Q: What is the target?

A: Mycothiol acetyltransferase from the Terrabacteria group, possibly just one domain of it.

Q: Here are the starting sequences.

Target: MKTGCEYRIRPFVDADHSWAAALLTEYWGSCVIATRGRLVDAMSLPALVAVDGGGDESVGLVTYEMRSDECEIVTLNSLRPREGIGRALLTAVMGRAREAGASRVWLITTNDNVPAIRFYQGAGFRIVAIHRDAVTAARRLKPEIPLFGEGGTPIKDEIELELKVGL

Minibinder: MRRIYTFKVKFEGEYALVNYGYESGDKVISREEKAKNENFYEAMRAFLDSFKDDPNARITIEREGDELVIRIEVE

Folding the sequences together gives this model.
Amino acid sequence: MKTGCEYRIRPFVDADHSWAAALLTEYWGSCVIATRGRLVDAMSLPALVAVDGGGDESVGLVTYEMRSDECEIVTLNSLRPREGIGRALLTAVMGRAREAGASRVWLITTNDNVPAIRFYQGAGFRIVAIHRDAVTAARRLKPEIPLFGEGGTPIKDEIELELKVGL
Amino acid sequence: MRRIYTFKVKFEGEYALVNYGYESGDKVISREEKAKNENFYEAMRAFLDSFKDDPNARITIEREGDELVIRIEVE
């Protein structure tokens, strides 16, 4: 039994900056995220960090934005898949959204990102919209977006998932 | 600010070998991608269509050697 597999979720602090910037660049090509016709600097958003309870190693990051009465998850990254880090970060964001009075937490992923779709559906999120060709349009503004995903699938659609916050 | 998107394409049987480039100021991107011809045409048609109402976009298609070169310049 691993007694050191617990993770702490804490607010992002300035000391996390260079680590988070490198992580976001590695995963998304830059710190700027294209979502629903906007370019968003993920480094300027509220964020939570997952830290290995047995050490001080940062092992996950979630960035999110409160707008009106909604919370958008802009990025979510786990460095140790299938260890519950993604779920722990998601649970923490849901708590922040609830405290802020948000009516829903939502996110955008791409049509080729089946692992993300599976993860969020497993956490109770539902697909509420398919924005056809929205990624194709976003590529005009964020050219780092690849043309094709795994298996040669054109990356072109935004998939919107949401989980309503209980009221 | 001027942005240039370049697609250099070789068609080999049922596949398109695509060298994708982007330039804007100091930002330069280059990557190679491969897909079946039909997937390349779908992606390219959608991308070109996204510029259809942009009066500042210039689209050119030229053959350079054995490559098809699609260039989109936006002023």
């Amino acid at each position: 039994m691993k007694t050191g597999c617990e993770y702490r979720i804490r607010p992002f602090v300035d000391a996390d900056h260079s680590w988070a910037a490198a992580l976001l660049t590695e995963y998304w090509g830059s710190c700027v995220i294209a979502t629903r016709g906007r370019l968003v600097d993920a480094m300027s958003l509220p964020a939570l960090v997952a830290v290995d309870g047995g050490g001080d190693e940062s092992v996950g990051l979630v960035t999110y934005e409160m707008r009106s009465d909604e919370c958008e998850i802009v990025t979510l990254n786990s460095l140790r898949p299938r260890e519950g880090i993604g779920r722990a970060l998601l649970t923490a964001v849901m708590g922040r959204a609830r405290e802020a009075g948000a009516s829903r937490v939502w996110l955008i992923t791409t049509n080729d990102n089946v692992p993300a779709i599976r993860f969020y559906q497993g956490a109770g999120f539902r697909i509420v919209a398919i924005h056809r060709d929205a990624v194709t349009a976003a590529r005009r503004l964020k050219p780092e977006i690849p043309l094709f995903g795994e298996g040669g699938t054109p990356i072109k659609d935004e998939i919107e998932l949401e989980l309503k916050v209980g009221l | 600010m001027r942005r240039i998107y370049t697609f250099k394409v070789k068609f080999e049987g049922e596949y398109a070998l695509v060298n994708y480039g982007y330039e804007s100021g100091d930002k330069v991107i280059s990557r190679e991608e491969k897909a079946k011809n039909e997937n390349f045409y779908e992606a390219m048609r959608a991308f070109l269509d996204s510029f259809k109402d942009d009066p500042n976009a210039r689209i050119t298609i030229e053959r350079e050697g054995d490559e098809l070169v699609i260039r989109i310049e936006v002023e």

Where do they meet?

A: At a target helix carrying Thr136, Arg139 and Arg140, the loop from Pro143 to Leu147, and the stretch from Phe148 to Lys156. The binder ends at residue 75, so higher numbers belong to the target. All structures and binding effects here are computed, not measured. Each variant is compared with the template, the best design so far.

Q: If I introduce Tyr22Val + Lys34Tyr + Ala46Thr + Phe51Gln, does predicted binding go down?

A: Tyr22 rests on Pro143 and Phe51 on Arg140, while Lys34 grazes Phe148 and Ala46 grazes Asp133 and Thr136. Yes, it drops sharply, leaving no reliable pose. Losing the aromatic contacts may be responsible.

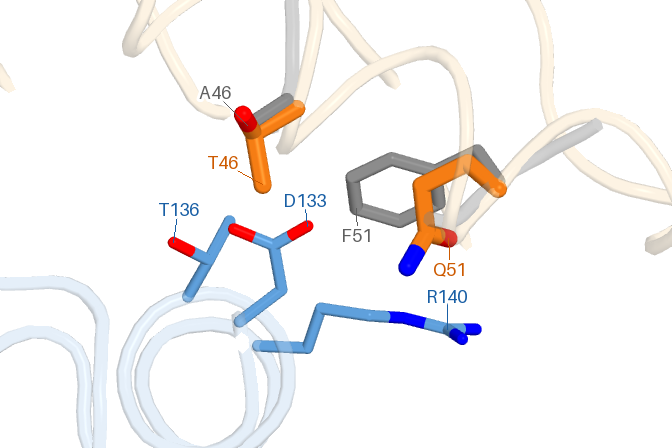
Ala46Thr and Phe51Gln overlaid on the template's pose near Asp133, Thr136 and Arg140, with old side chains gray, new ones orange and target residues blue. These views use one predicted model apiece and draw its polar contacts as dashes; the text follows the consensus of the predictions, so the two can differ.

Q: Say we engineer in Glu33Phe. Predicted gain, loss or no real change?

A: Glu33 lies against Leu147 and Phe148 and hydrogen-bonds to their backbone. Loss, and the pose becomes uncertain. A phenyl ring cannot make those bonds, which probably anchor the binder.

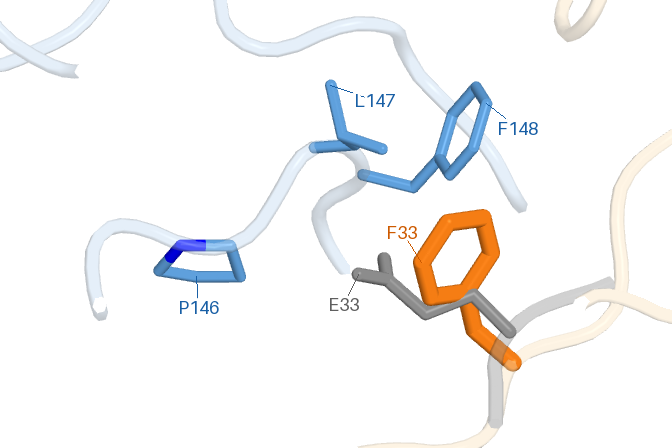
Glu33Phe beside Pro146, Leu147 and Phe148.

Q: What's the verdict on Ala46Ser + Phe47Tyr?

A: Ala46 skims Asp133 and Thr136, and Phe47 leans on Thr136 and Arg139. Neutral, with predicted binding about the same. Ser46 hydrogen-bonds to Thr136 and Tyr47 keeps the ring's contacts, so the hydroxyls seem tolerated. The template stays.

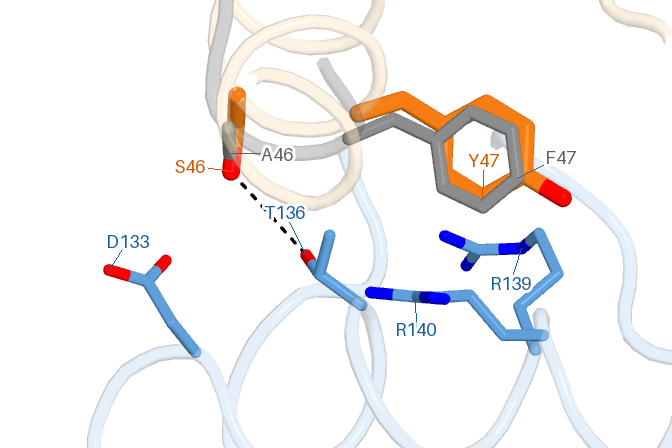
Ala46Ser and Phe47Tyr near Asp133, Thr136, Arg139 and Arg140.

Q: Tell me whether Tyr5His + Lys34Arg affects binding.

A: Tyr5 lies against Arg140 and bonds to its backbone, and Lys34 brushes Phe148. It seems to: predicted binding improves, making this the template. His5 only skims Arg139 and Arg140, and Arg34 still brushes Phe148. The binder's Tyr20 and Arg31 lose hydrogen bonds to the backbone of Pro143 and Glu144 respectively, and Arg31 nears the like-charged Arg139. These contacts don't explain the gain.

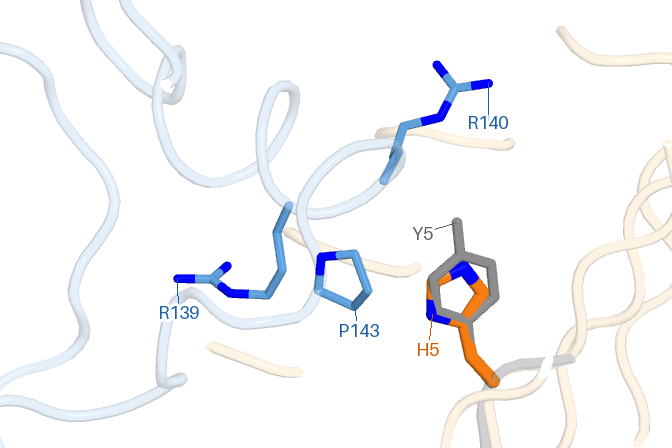
Tyr5His near Arg139, Arg140 and Pro143.

Q: Does Tyr20Thr make it a weaker binder?

A: Tyr20, on the second strand, sits against Pro143. No, a stronger one in the prediction, and Thr20 is carried forward. It only grazes Leu147, and the binder's Asp54 loses its salt bridge to Arg140. Perhaps the tyrosine hydroxyl, no longer bonded to Pro143, was a burden.

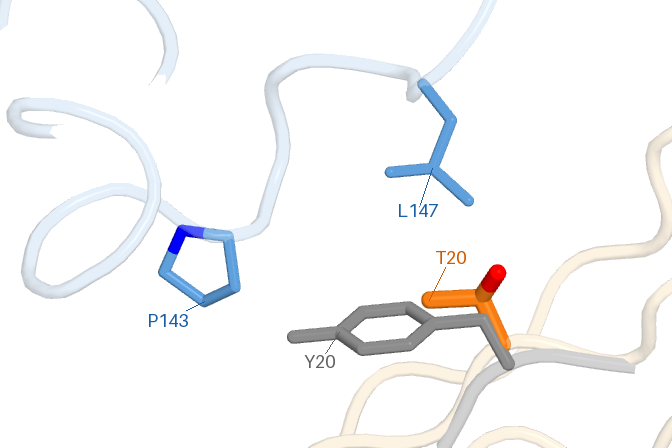
Tyr20Thr near Pro143 and Leu147.

Q: If I introduce Arg3Asn + Ala46Glu, does predicted binding fall?

A: Arg3 hydrogen-bonds to the Arg140 backbone, and Ala46 lies just by Asp133 and Thr136. Yes, steeply, with no dependable pose. Asparagine may be too short for that bond, or glutamate may be repelled by Asp133.

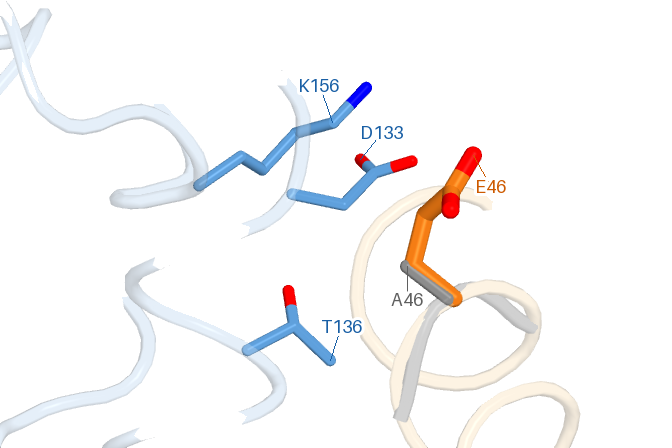
Ala46Glu near Asp133, Thr136 and Lys156.

Q: Say we make Ala46His alone. Gain, loss or no real change?

A: It replaces the same lightly touching alanine. A large predicted loss. Yet His46 bonds to Asp133 and meets Lys156, the binder's Ala43 reaches Pro154, and the Asp54 salt bridge returns. The added contacts don't explain it, though this helix position may suit only small residues.

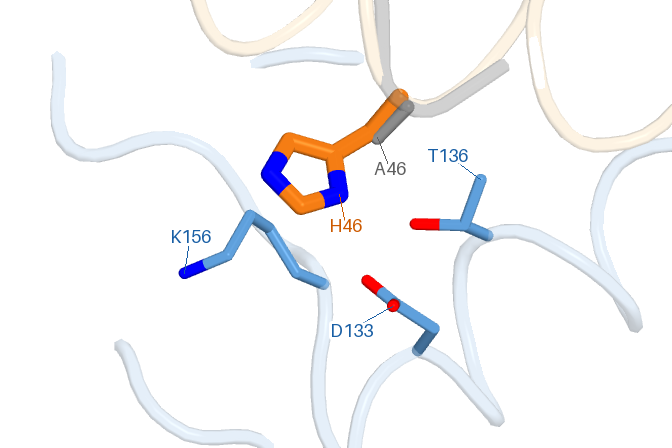
Ala46His near Asp133, Thr136 and Lys156.

Q: What's the verdict on Ile29Val?

A: Ile29, on the third strand, covers Pro143 and Glu144. Neutral: predicted binding hardly moves, and the template stays. Valine covers the same residues, so the extra carbon seems dispensable.

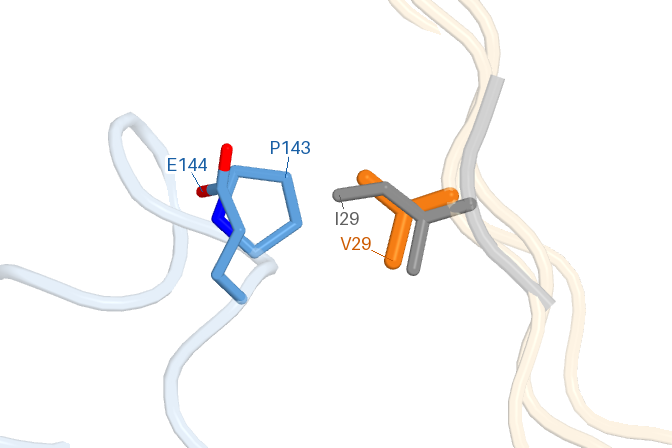
Ile29Val against Pro143 and Glu144.

Q: Tell me whether Arg31His + Glu33Phe + Asn39Arg + Glu42Pro affects binding.

A: Arg31 now bonds to the backbone of Pro143 and Ile145, Glu33 to that of Leu147 and Phe148, and Asn39 to that of Gly152. Glu42 forms a salt bridge with Lys156. It seems to: predicted binding weakens greatly, and the placement is unclear. Many polar links are at stake, and proline may disrupt the helix.

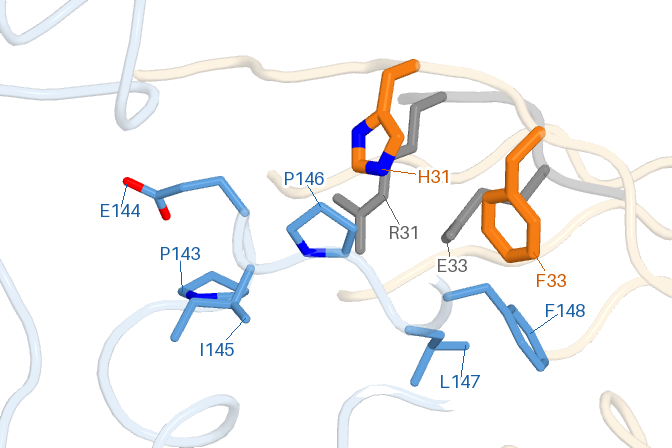
Arg31His and Glu33Phe along Pro143 to Phe148.

Q: Does Phe7Gly + Ala46His + Phe47Gln + Ser50Ile make it a weaker binder?

A: Phe7 touches Leu147, Ala46 skims Asp133 and Thr136, Phe47 covers Thr136, Arg139 and Arg140, and Ser50's backbone bonds to Arg140. Yes, far weaker as modelled, with no trustworthy pose. His46 was costly alone, so the others can't be judged.

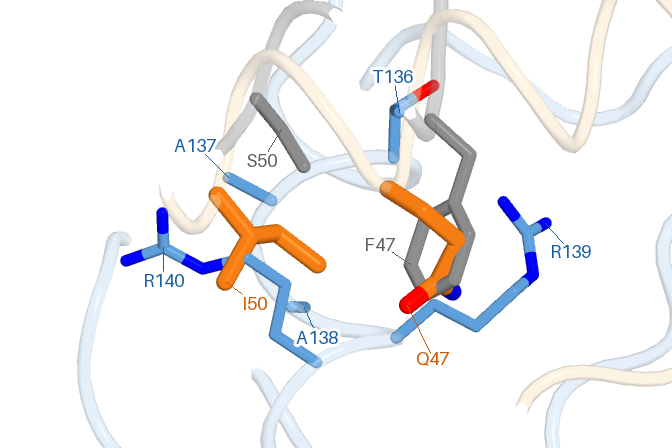
Phe47Gln and Ser50Ile overlaid on the template's pose beside Thr136 to Arg140.

Q: If I introduce Ala35Gln + Phe40Leu + Glu42Leu + Phe47Tyr, does predicted binding go down?

A: Ala35 and Phe40 nestle against Phe148, Glu42 pairs with Lys156, and Phe47 lies on the target helix. Yes, it plunges, and the pose is unresolved. Tyr47 was tolerated earlier, which points toward a disturbed fit around Phe148 or the missing salt bridge.

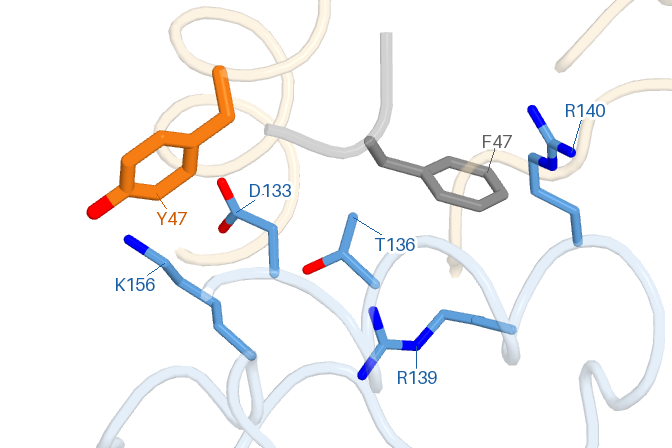
Phe47Tyr overlaid on the template's pose near Thr136, Arg139 and Arg140.

Q: Say we engineer in Arg31Gly + Ala35Leu. Gain, loss or no real change?

A: Arg31 bonds to the target loop's backbone, and Ala35 abuts Phe148. A large predicted loss, without a credible pose. Glycine has no side chain for those bonds, and leucine may crowd Phe148.

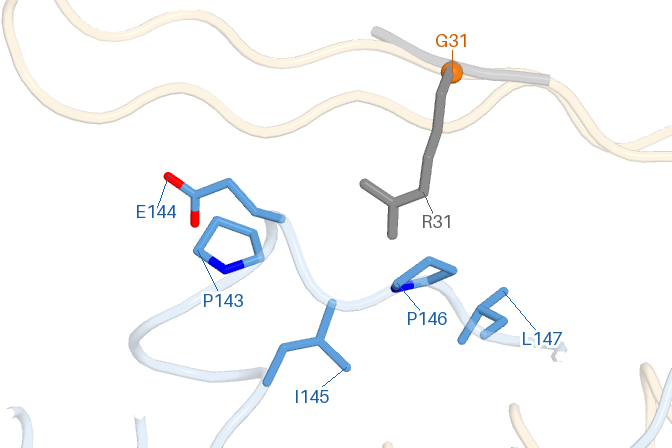
Arg31Gly overlaid on the template's pose beside Pro143 to Leu147.

Q: What's the verdict on Thr20Phe?

A: Thr20 only brushes Leu147. Neutral, with computed binding much the same, so the template stays. Phe20 regains the Pro143 contact, suggesting that a ring is optional here and that tyrosine's drawback was its hydroxyl.

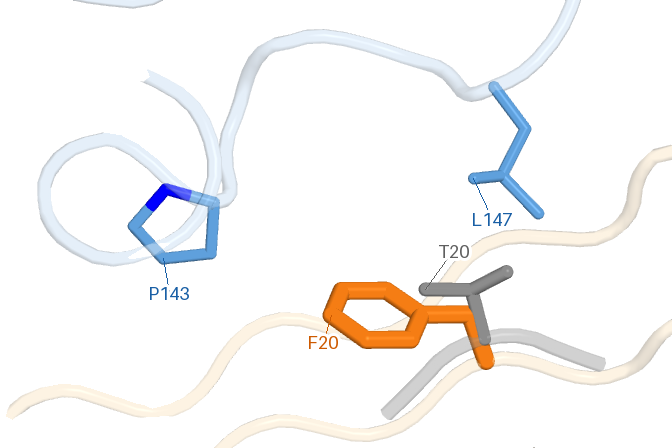
Thr20Phe near Pro143 and Leu147.

Q: Tell me whether His5Tyr + Thr20Phe + Arg34Lys + Phe47Gln affects binding.

A: His5 now rests on Arg140, Thr20 grazes Leu147, Arg34 grazes Phe148, and Phe47 covers Thr136, Arg139 and Arg140. It seems to: predicted binding improves, and this becomes the template. Tyr5 recovers its bond to the Arg140 backbone, Phe20 meets Pro143, and Lys34 stays marginal. Gln47 lies against Thr136 and Arg139, hydrogen-bonding to the former's backbone and to the latter. An amide plausibly suits this polar patch, though no mutation can take sole credit.

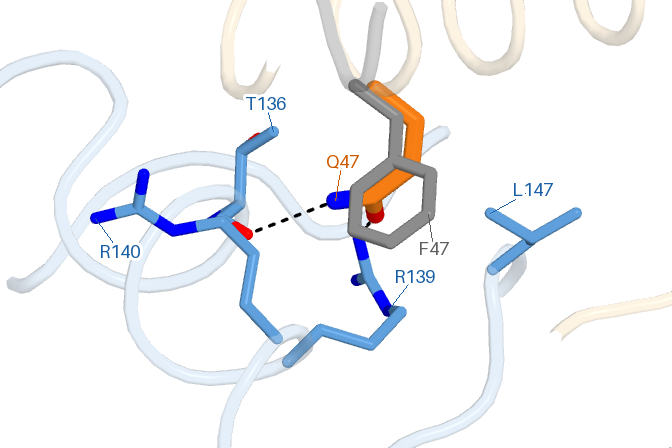
Phe47Gln near Thr136, Arg139 and Arg140.

Q: Does Asn39Glu + Gln47Phe make it a weaker binder?

A: Asn39 bonds to the Gly152 backbone and touches Pro154, while Gln47 bonds to Thr136 and Arg139. Yes, weaker in the prediction. Glu39 keeps only the Pro154 contact, Phe47 lies on the helix without hydrogen bonds, and the binder's Glu42 loses touch with Pro154. Either amide, or both, may matter.

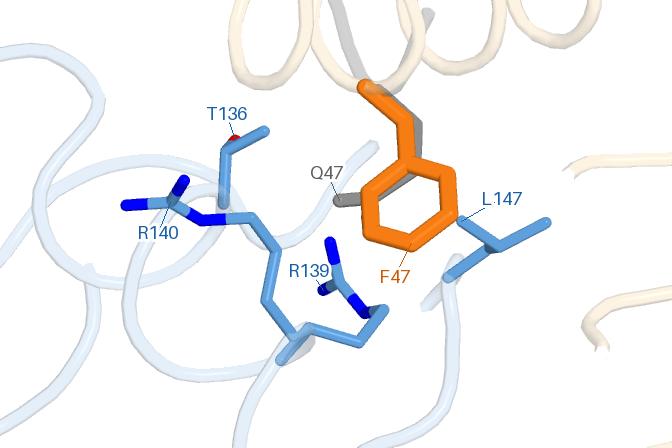
Gln47Phe near Thr136, Arg139 and Arg140.

Q: If I introduce Ile29Glu + Glu33Leu, does predicted binding drop?

A: Ile29 covers Pro143 and Glu144, and Glu33 holds the backbone of Leu147 and Phe148. Yes, heavily, and no pose is convincing. Leucine cannot replace those bonds, and Glu29 may repel Glu144.

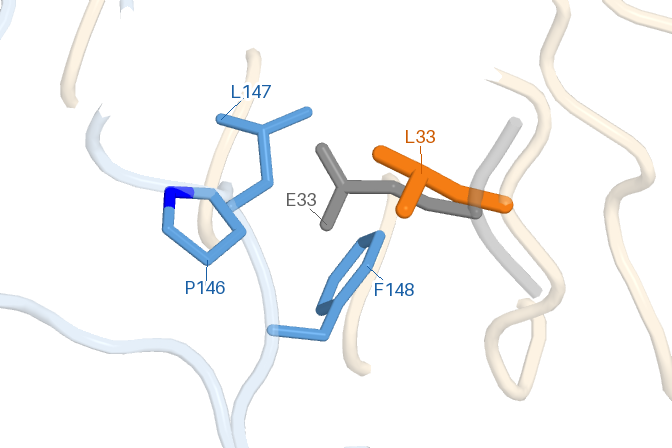
Glu33Leu overlaid on the template's pose beside Pro146, Leu147 and Phe148.

Q: Say we make Lys27Gln + Ile29Val + Arg31Lys + Glu33Val. Gain, loss or no real change?

A: Lys27 forms a salt bridge with Glu144, Ile29 covers Pro143 and Glu144, and Arg31 and Glu33 bond to the target's backbone. A large predicted loss, with the pose in doubt. Val29 was harmless alone, so the polar replacements are likelier causes.

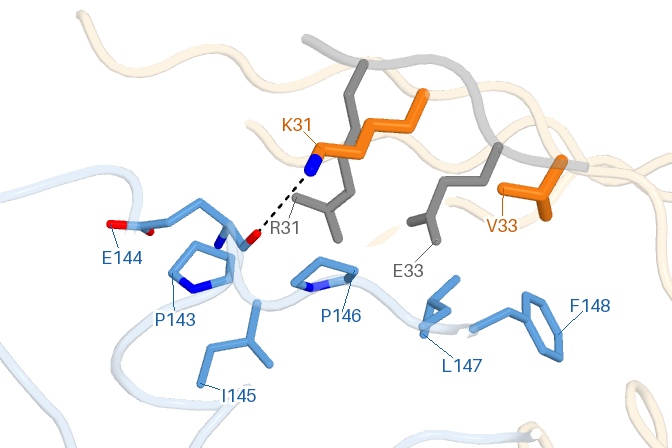
Arg31Lys and Glu33Val along Pro143 to Phe148.

Q: Which design comes out best?

A: The template from His5Tyr + Thr20Phe + Arg34Lys + Phe47Gln, which amounts to the starting binder with Tyr20Phe + Phe47Gln. It has a confidently modelled interface and is predicted to bind far better than the start.

Final design: MRRIYTFKVKFEGEYALVNFGYESGDKVISREEKAKNENFYEAMRAQLDSFKDDPNARITIEREGDELVIRIEVE

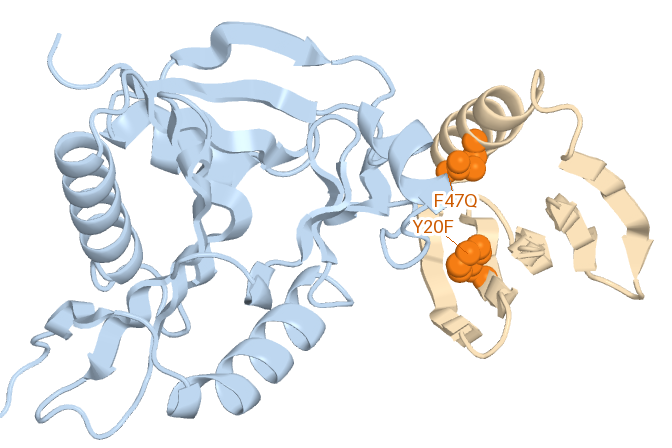
The final complex, with the target pale blue, the binder pale orange and side chains that differ from the start as orange spheres.

Q: What does this target want from a binder?

A: The predictions favor polar side chains that reach its exposed backbone. Glu33 at Leu147 and Phe148 has the most direct support. Variants replacing Arg31, Asn39 or Gln47 also suffer, though always alongside other mutations.

Around these, the best design pairs Lys27 with Glu144 and Glu42 with Lys156, and meets Arg140 with Arg3, Tyr5, Ser50 and Phe51. Phe7 covers Leu147, Tyr22 covers Pro143, and Ala35, Phe40 and Ala43 fit around Phe148. Position 29 accepts isoleucine or valine, and position 20 does better with threonine or phenylalanine than tyrosine.

The predictions argue against hydrophobic residues at 33, anything larger than serine at 46 and, more tentatively, bulk at 35 or new acids beside Asp133 and Glu144.